Substitutions in a nanobody designed against a PLC-beta PH domain

The target is a PLC-beta PH domain-containing protein from Clupeocephala.

Target sequence: MASAQPGVHALKLQPPSVSHTLRTGSNFIKWDEDLSTVTPVTLCVDPHGFYLYWTDQNKETELLELTLIKDVRTGRNTKTPKEAKLRELLDVGNLVGRLENRMVTVVTALDLVNINQLNFIATQEDEAKLWCEALFSLSSNLLSHNLSRDQSLLKILMTLGL

Starting nanobody, numbered sequentially like the target rather than by an antibody scheme: QVQLVESGGGLVQAGGSLRLSCAASGFIENIVEMAWYRQAPGKEREWVAAIALRSNYRKYADSVKGRFTISRDNAKNTVYLQMNSLKPEDTAVYYCYVGLYREYWGQGTQVTVSA

All structures and binding effects below are predicted by computation, and none has been measured.

The first variant, p.Arg54Glu + p.Tyr97Phe + p.Gly99Asn, scores far below the starting nanobody, which is the initial baseline. In that baseline, Arg54 of CDR2 forms a salt bridge with target Glu133, while in CDR3 Tyr97 hydrogen-bonds to target Ser17 and Gly99 pairs backbone to backbone with target Ser19. The variant cannot be placed reliably on the target. Charge reversal opposite Glu133 is a plausible cause, but so are the missing hydroxyl at 97 and the added bulk at 99.

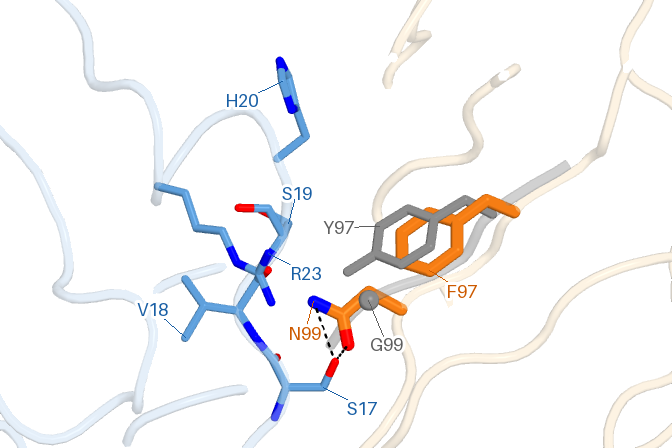
Binder p.Gly99Asn and p.Tyr97Phe near target Ser17, Ser19 and Arg23, with old side chains gray, new ones orange and target residues blue. Here and below, any dashes link polar atoms that lie close in one sampled model; the text follows the consensus of the predictions, so the two can differ.

Next, p.Ser55Arg + p.Leu100Val + p.Arg102Lys is predicted to be strongly deleterious, and its binding mode is uncertain. Binder Ser55 in CDR2 normally hydrogen-bonds to the backbone of target Asp126 and rests against Lys129, whereas CDR3 residues Leu100 and Arg102 only graze the target. A long cation beside Lys129 may be unwelcome, though the CDR3 substitutions could also contribute.

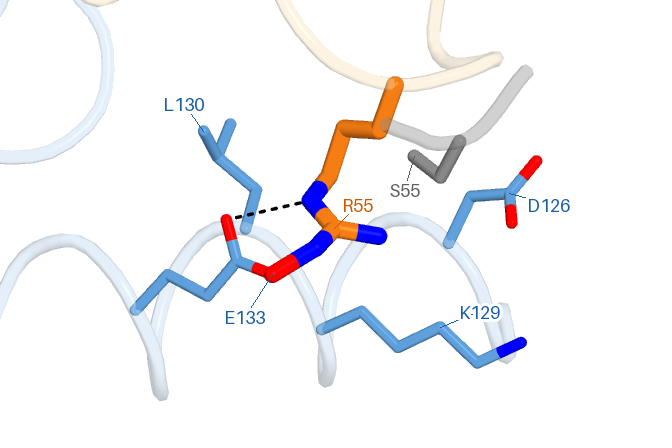
Binder p.Ser55Arg with target Asp126, Lys129 and Glu133.

The single substitution p.Tyr57Asn is computed to be highly unfavorable. Binder Tyr57, in CDR2, lies across target Gln124, Asp126, Glu127 and Leu130 and hydrogen-bonds to Glu127. With asparagine, no dependable complex emerges. A short amide can still make hydrogen bonds, but probably cannot replace the ring's broad surface.

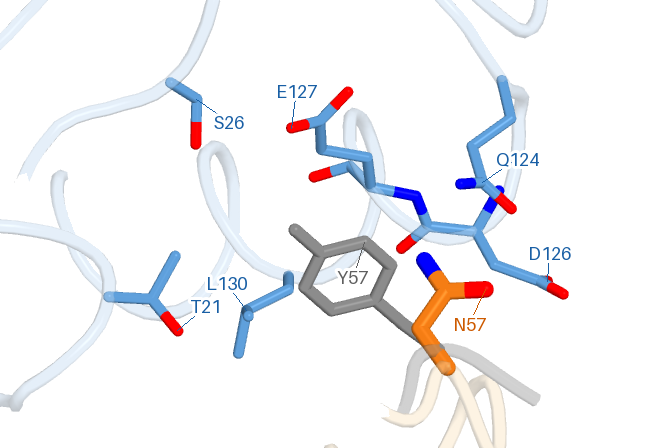
Binder p.Tyr57Asn, overlaid on the baseline pose, with target Gln124, Asp126, Glu127 and Leu130.

The combination p.Val32His + p.Ala52Leu + p.Leu100Ile is predicted to weaken binding greatly. In the baseline, Val32 of CDR1 sits against target Leu130, Glu133 and Ala134, Ala52 of CDR2 also meets Leu130, and Leu100 is peripheral. Larger residues at 32 and 52 may crowd this helix, but the variant's placement is too uncertain to show it.

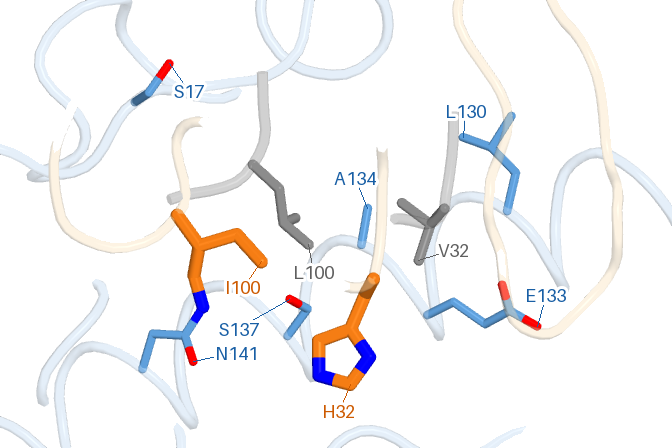
Binder p.Leu100Ile and p.Val32His with target Ser17, Leu130, Glu133 and Ala134.

With p.Tyr57His, the nanobody scores far below the baseline and has no well-defined position on the target. Histidine retains an aromatic ring, but one smaller and more polar than tyrosine's. Aromaticity alone therefore seems insufficient over target Leu130 and its neighbors.

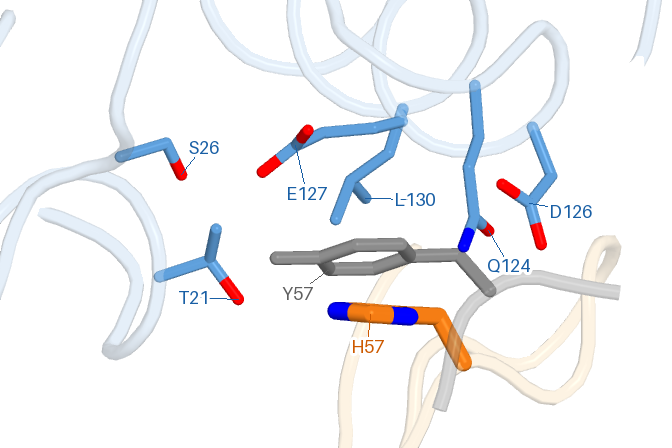
Binder p.Tyr57His with target Gln124, Asp126, Glu127 and Leu130.

In CDR1, p.Ile28Thr is predicted to be neutral and is not carried forward. Neither side chain makes a persistent contact with the target, which likely explains why a nonpolar-to-polar exchange matters so little. Binder Glu33 settles against target Thr21, without evident benefit.

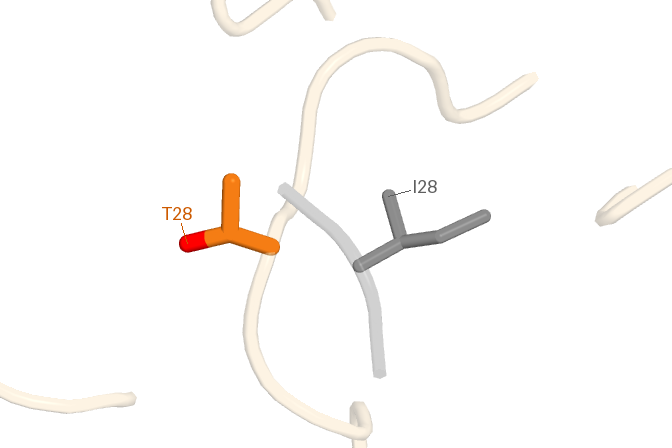
Binder p.Ile28Thr, with the old binder overlaid on the new pose and no target residue near enough to draw.

The substitution p.Tyr57Arg is predicted to be severely deleterious. Arginine might seem a good partner for target Asp126 and Glu127, yet no credible binding mode results. Taken with asparagine and histidine, this suggests that the site rewards a broad, largely nonpolar ring more than polar or charged groups.

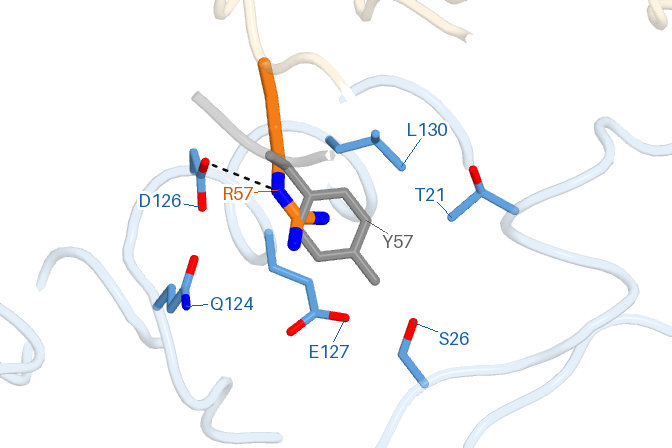
Binder p.Tyr57Arg with target Gln124, Asp126, Glu127 and Leu130.

In CDR2, p.Ser55Gln is predicted to strengthen binding and becomes the baseline. Glutamine gives up serine's hydrogen bond to the backbone of target Asp126 but stays against Asp126 and Lys129, extends to Leu130 and hydrogen-bonds to Glu133. Its uncharged amide plausibly suits this stretch of mixed charges. Elsewhere, binder Tyr97 gains a hydrogen bond to target Arg23, and binder Glu33 loses touch with Leu130.

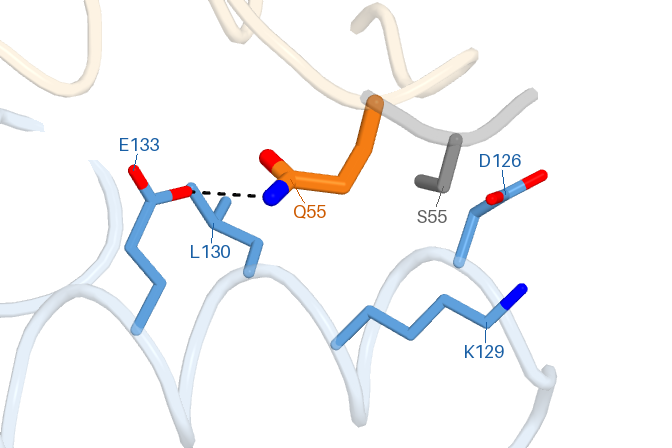
Binder p.Ser55Gln with target Asp126, Lys129, Leu130 and Glu133.

Against this baseline, p.Asn30Asp + p.Glu33Gly + p.Tyr97Trp is computed to be very unfavorable, with no trustworthy placement. Binder Asn30 is marginal to the interface, but its CDR1 neighbor Glu33 hydrogen-bonds to target Ser19 and Thr21 and to the backbone of His20 and Thr21. Glycine has no side chain to do this, and tryptophan lacks the hydroxyl that Tyr97 offers target Arg23. Either loss could matter.

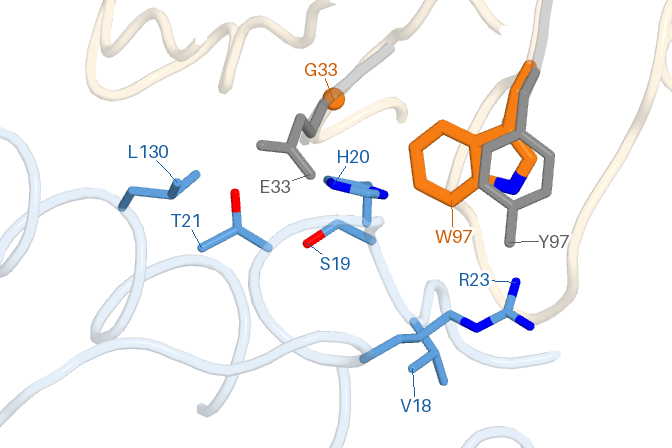
Binder p.Glu33Gly and p.Tyr97Trp, overlaid on the baseline pose, with target Ser19, His20, Thr21 and Arg23.

The variant p.Ile31Asn + p.Glu33His + p.Tyr97Pro scores far below the baseline, and its docking is unresolved. Binder Ile31 in CDR1 has no lasting target contact. Histidine at 33 is a poor mimic of the carboxylate that engages target Ser19 and Thr21, while proline at 97 removes the group bonded to Arg23 and may distort the base of CDR3. These effects cannot be separated.

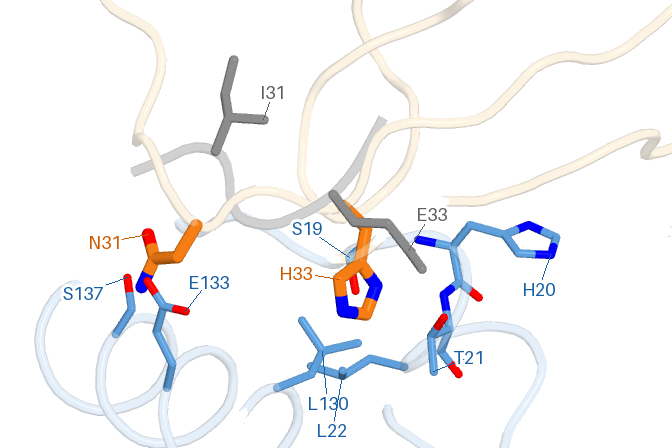
Binder p.Glu33His and p.Ile31Asn, overlaid on the baseline pose, with target Ser19, His20, Thr21 and Glu133.

Within CDR1, p.Phe27Gln + p.Val32Met + p.Glu33Lys is predicted to weaken binding sharply, leaving the complex ill-defined. Binder Phe27 does not steadily touch the target, methionine lengthens the side chain facing target Glu133 and Ala134, and lysine turns a hydrogen-bond acceptor into a donor beside Ser19 and Thr21. Losing the carboxylate is a recurring suspect, although it is never tested alone.

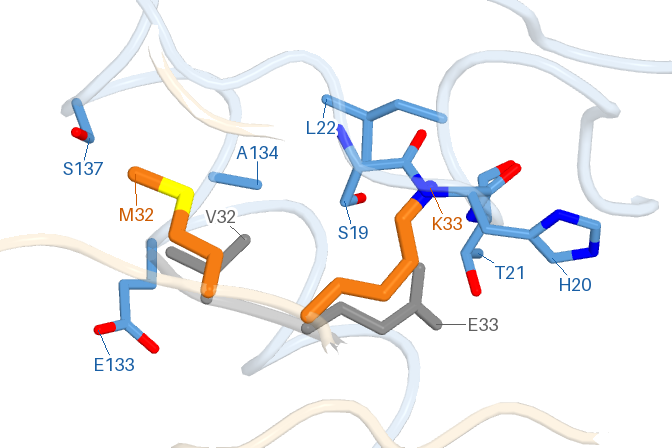
Binder p.Glu33Lys and p.Val32Met, overlaid on the baseline pose, with target Ser19, Thr21, Glu133 and Ala134.

The variant p.Val32Ile + p.Tyr57Phe + p.Glu103Asp is predicted to be beneficial, and all three substitutions enter the baseline. Binder Ile32 keeps contact with target Glu133 and Ala134, though not Leu130. Phe57 covers the same residues as tyrosine without the hydrogen bond to Glu127, so the hydroxyl appears dispensable here. In CDR3, Glu103 had a salt bridge with target Arg23, whereas the shorter Asp103 hydrogen-bonds to Ser17 through both side chain and backbone. Binder Leu100 also gains a backbone pairing with Ser17. A better-seated CDR3 may explain the gain, but no single substitution can be credited.

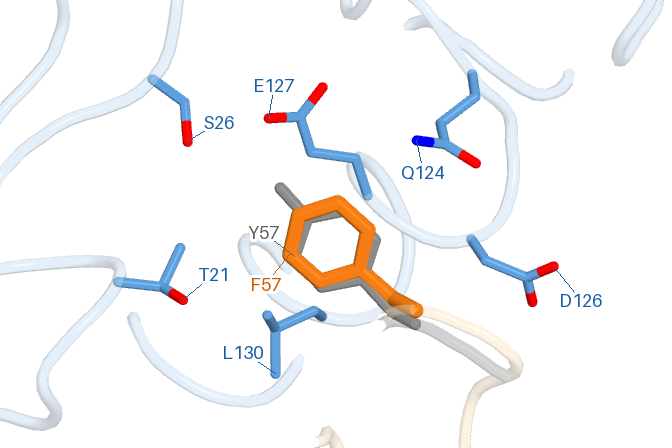
Binder p.Tyr57Phe with target Gln124, Asp126, Glu127 and Leu130.

Next, p.Leu53Met + p.Gln55Ser + p.Gly99Pro scores above the baseline and replaces it. Position 53 in CDR2 has no stable target contact with either residue. The restored Ser55 trades the hydrogen bond to target Glu133 for its original one to the Asp126 backbone. Pro99 nestles against target Ser17 and Ser19, which Gly99 by now only brushed, and may stiffen CDR3. Binder Lys59 regains a hydrogen bond to target Thr24, while Ile32 leaves Ala134 and Glu33 loses its bonds to the backbone of His20 and Thr21. Since the substitutions arrive together, this does not show that serine beats glutamine.

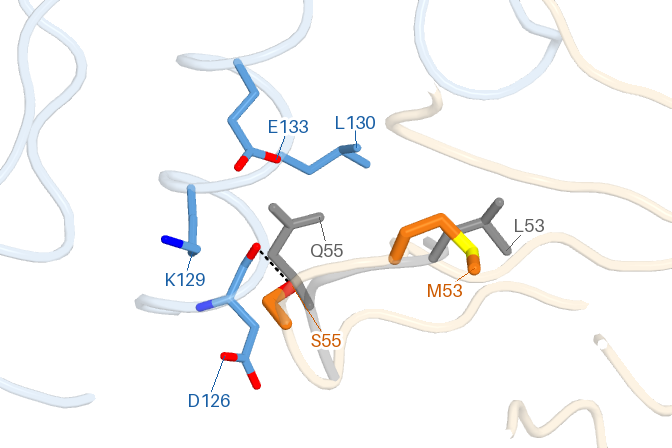
Binder p.Gln55Ser and p.Leu53Met with target Asp126, Lys129, Leu130 and Glu133.

The set p.Phe57Thr + p.Pro99Thr + p.Asp103Met is computed to be strongly unfavorable and yields no reliable arrangement. It removes the binder's ring over target Leu130, its proline against Ser17 and Ser19, and its carboxylate bonded to Ser17. Threonine at 57 fits the earlier pattern of poor ring replacements, but the blame may be shared.

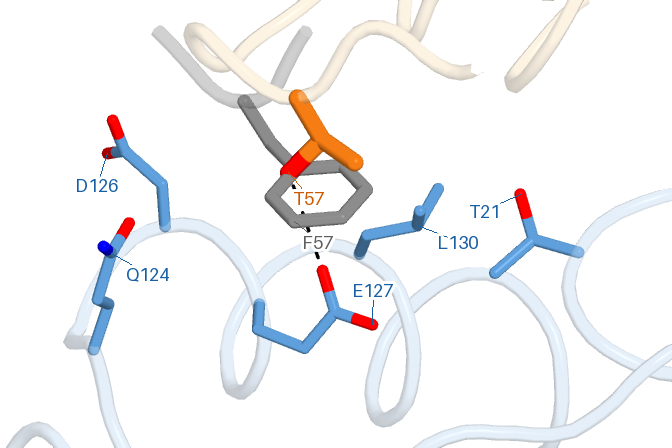
Binder p.Phe57Thr with target Asp126, Glu127 and Leu130.

For p.Ser55Glu + p.Asn56Gln + p.Arg102Asn, the predicted effect is strongly deleterious. Binder Glu55 still lies against target Asp126 and Lys129, but loses serine's hydrogen bond and brings a negative charge close to Asp126 and Glu133. Repulsion is a reasonable inference, given that the similarly sized but neutral glutamine was favorable. Binder Asn102 also loses the backbone hydrogen bond that Arg102 has come to make with target Ser17. New contacts, including a hydrogen bond from the Gln56 backbone to target Asp126, do not compensate.

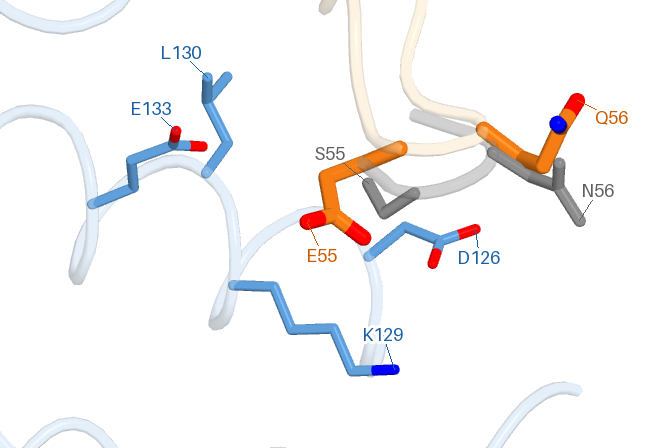
Binder p.Ser55Glu and p.Asn56Gln with target Asp126, Lys129 and Glu133.

On its own, p.Pro99Thr scores far below the baseline. Threonine remains against target Ser17 and Ser19 and even adds a hydrogen bond to Ser17, while binder Ile32 and Glu33 recover their earlier contacts. However, binder Leu100 loses its backbone pairing with Ser17. The branched side chain may disturb a loop shape that both glycine and proline allow, though the contacts alone hardly explain so large a drop.

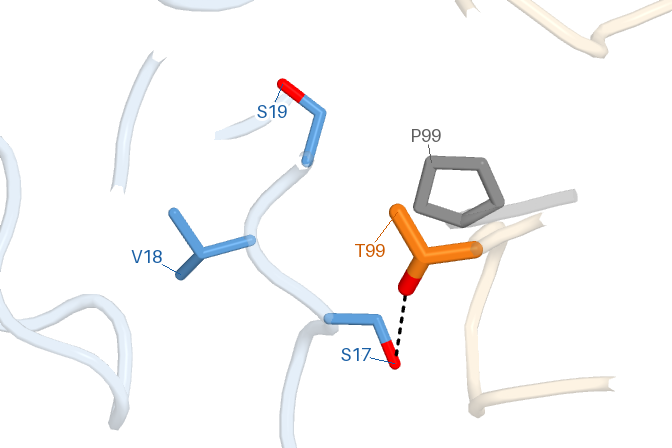
Binder p.Pro99Thr with target Ser17, Val18 and Ser19.

The variant p.Arg54Tyr + p.Phe57Tyr + p.Pro99Gly is predicted to weaken binding markedly, and its position on the target is doubtful. Binder Tyr57 and Gly99 both belonged to earlier baselines, so suspicion falls mainly on Tyr54, which cannot form arginine's salt bridge with target Glu133. Undoing the other two substitutions may add to the loss.

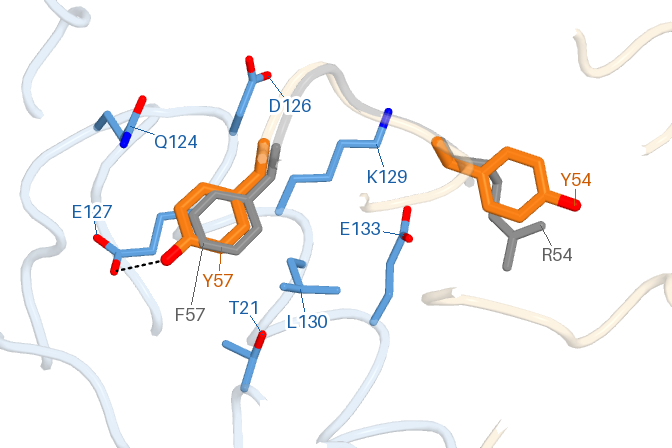
Binder p.Phe57Tyr and p.Arg54Tyr with target Glu127, Lys129, Leu130 and Glu133.

The combination p.Glu33Asp + p.Leu100Met + p.Arg102Lys is computed to be unfavorable. The shorter Asp33 keeps a hydrogen bond to target Thr21 and reaches the backbone of His20 and Thr21, but no longer bonds to Ser19. Binder positions 100, 102 and 103 lose their backbone hydrogen bonds to target Ser17, Pro99 slips off that residue, and Phe57 parts from Leu130. Despite added contacts around CDR1, the nanobody appears less well seated, and which substitution is responsible remains open.

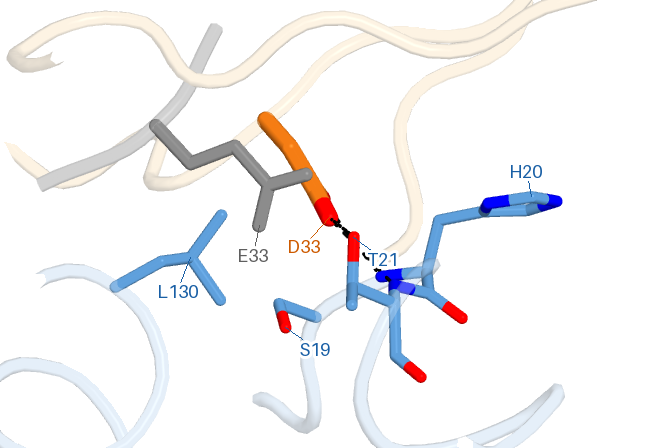
Binder p.Glu33Asp with target Ser19, His20, Thr21 and Leu130.

The best design overall is the baseline established by p.Leu53Met + p.Gln55Ser + p.Gly99Pro. Relative to the start it carries p.Val32Ile + p.Leu53Met + p.Tyr57Phe + p.Gly99Pro + p.Glu103Asp. It scores far above the starting nanobody, and its interface is predicted with confidence.

Final sequence: QVQLVESGGGLVQAGGSLRLSCAASGFIENIIEMAWYRQAPGKEREWVAAIAMRSNFRKYADSVKGRFTISRDNAKNTVYLQMNSLKPEDTAVYYCYVPLYRDYWGQGTQVTVSA

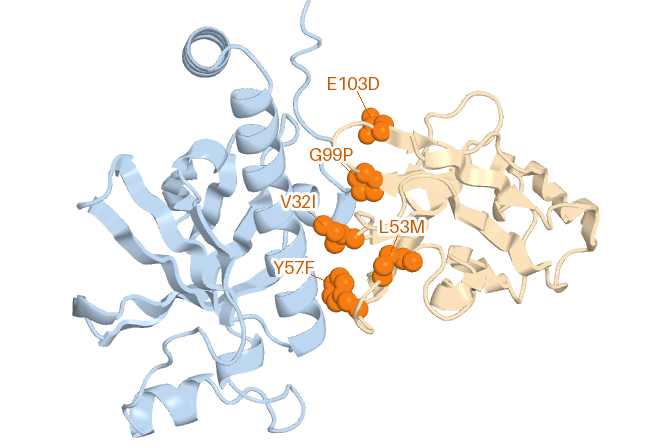
The whole final complex, with the target pale blue, the binder pale orange and side chains that differ from the start as orange spheres.

The predictions favor a binder that holds two regions of this target. Along the helix from Asp126 to Glu133, they favor phenylalanine or tyrosine at binder position 57, arginine at 54 opposite Glu133, and uncharged, polar serine or glutamine at 55. Alanine at 52 and valine or isoleucine at 32 provide compact nonpolar contact. From target Ser17 to Thr24, they favor glutamate at 33 for Ser19 and Thr21, proline at 99, and a CDR3 whose backbone at 100, 102 and 103 bonds to Ser17, assisted by the Asp103 side chain. Binder Trp47 against target His20 and Lys59 bonded to Thr24 complete the interface, though neither is varied.

The clearest choices to avoid, each tested alone, are asparagine, histidine or arginine at 57 and threonine at 99. Combined variants also argue, less firmly, against a charge at 55, bulk at 32 and 52, and replacing Glu33 or Arg54. An added hydrogen bond is not reliably a predicted gain, particularly when CDR3 loses its backbone pairing with target Ser17.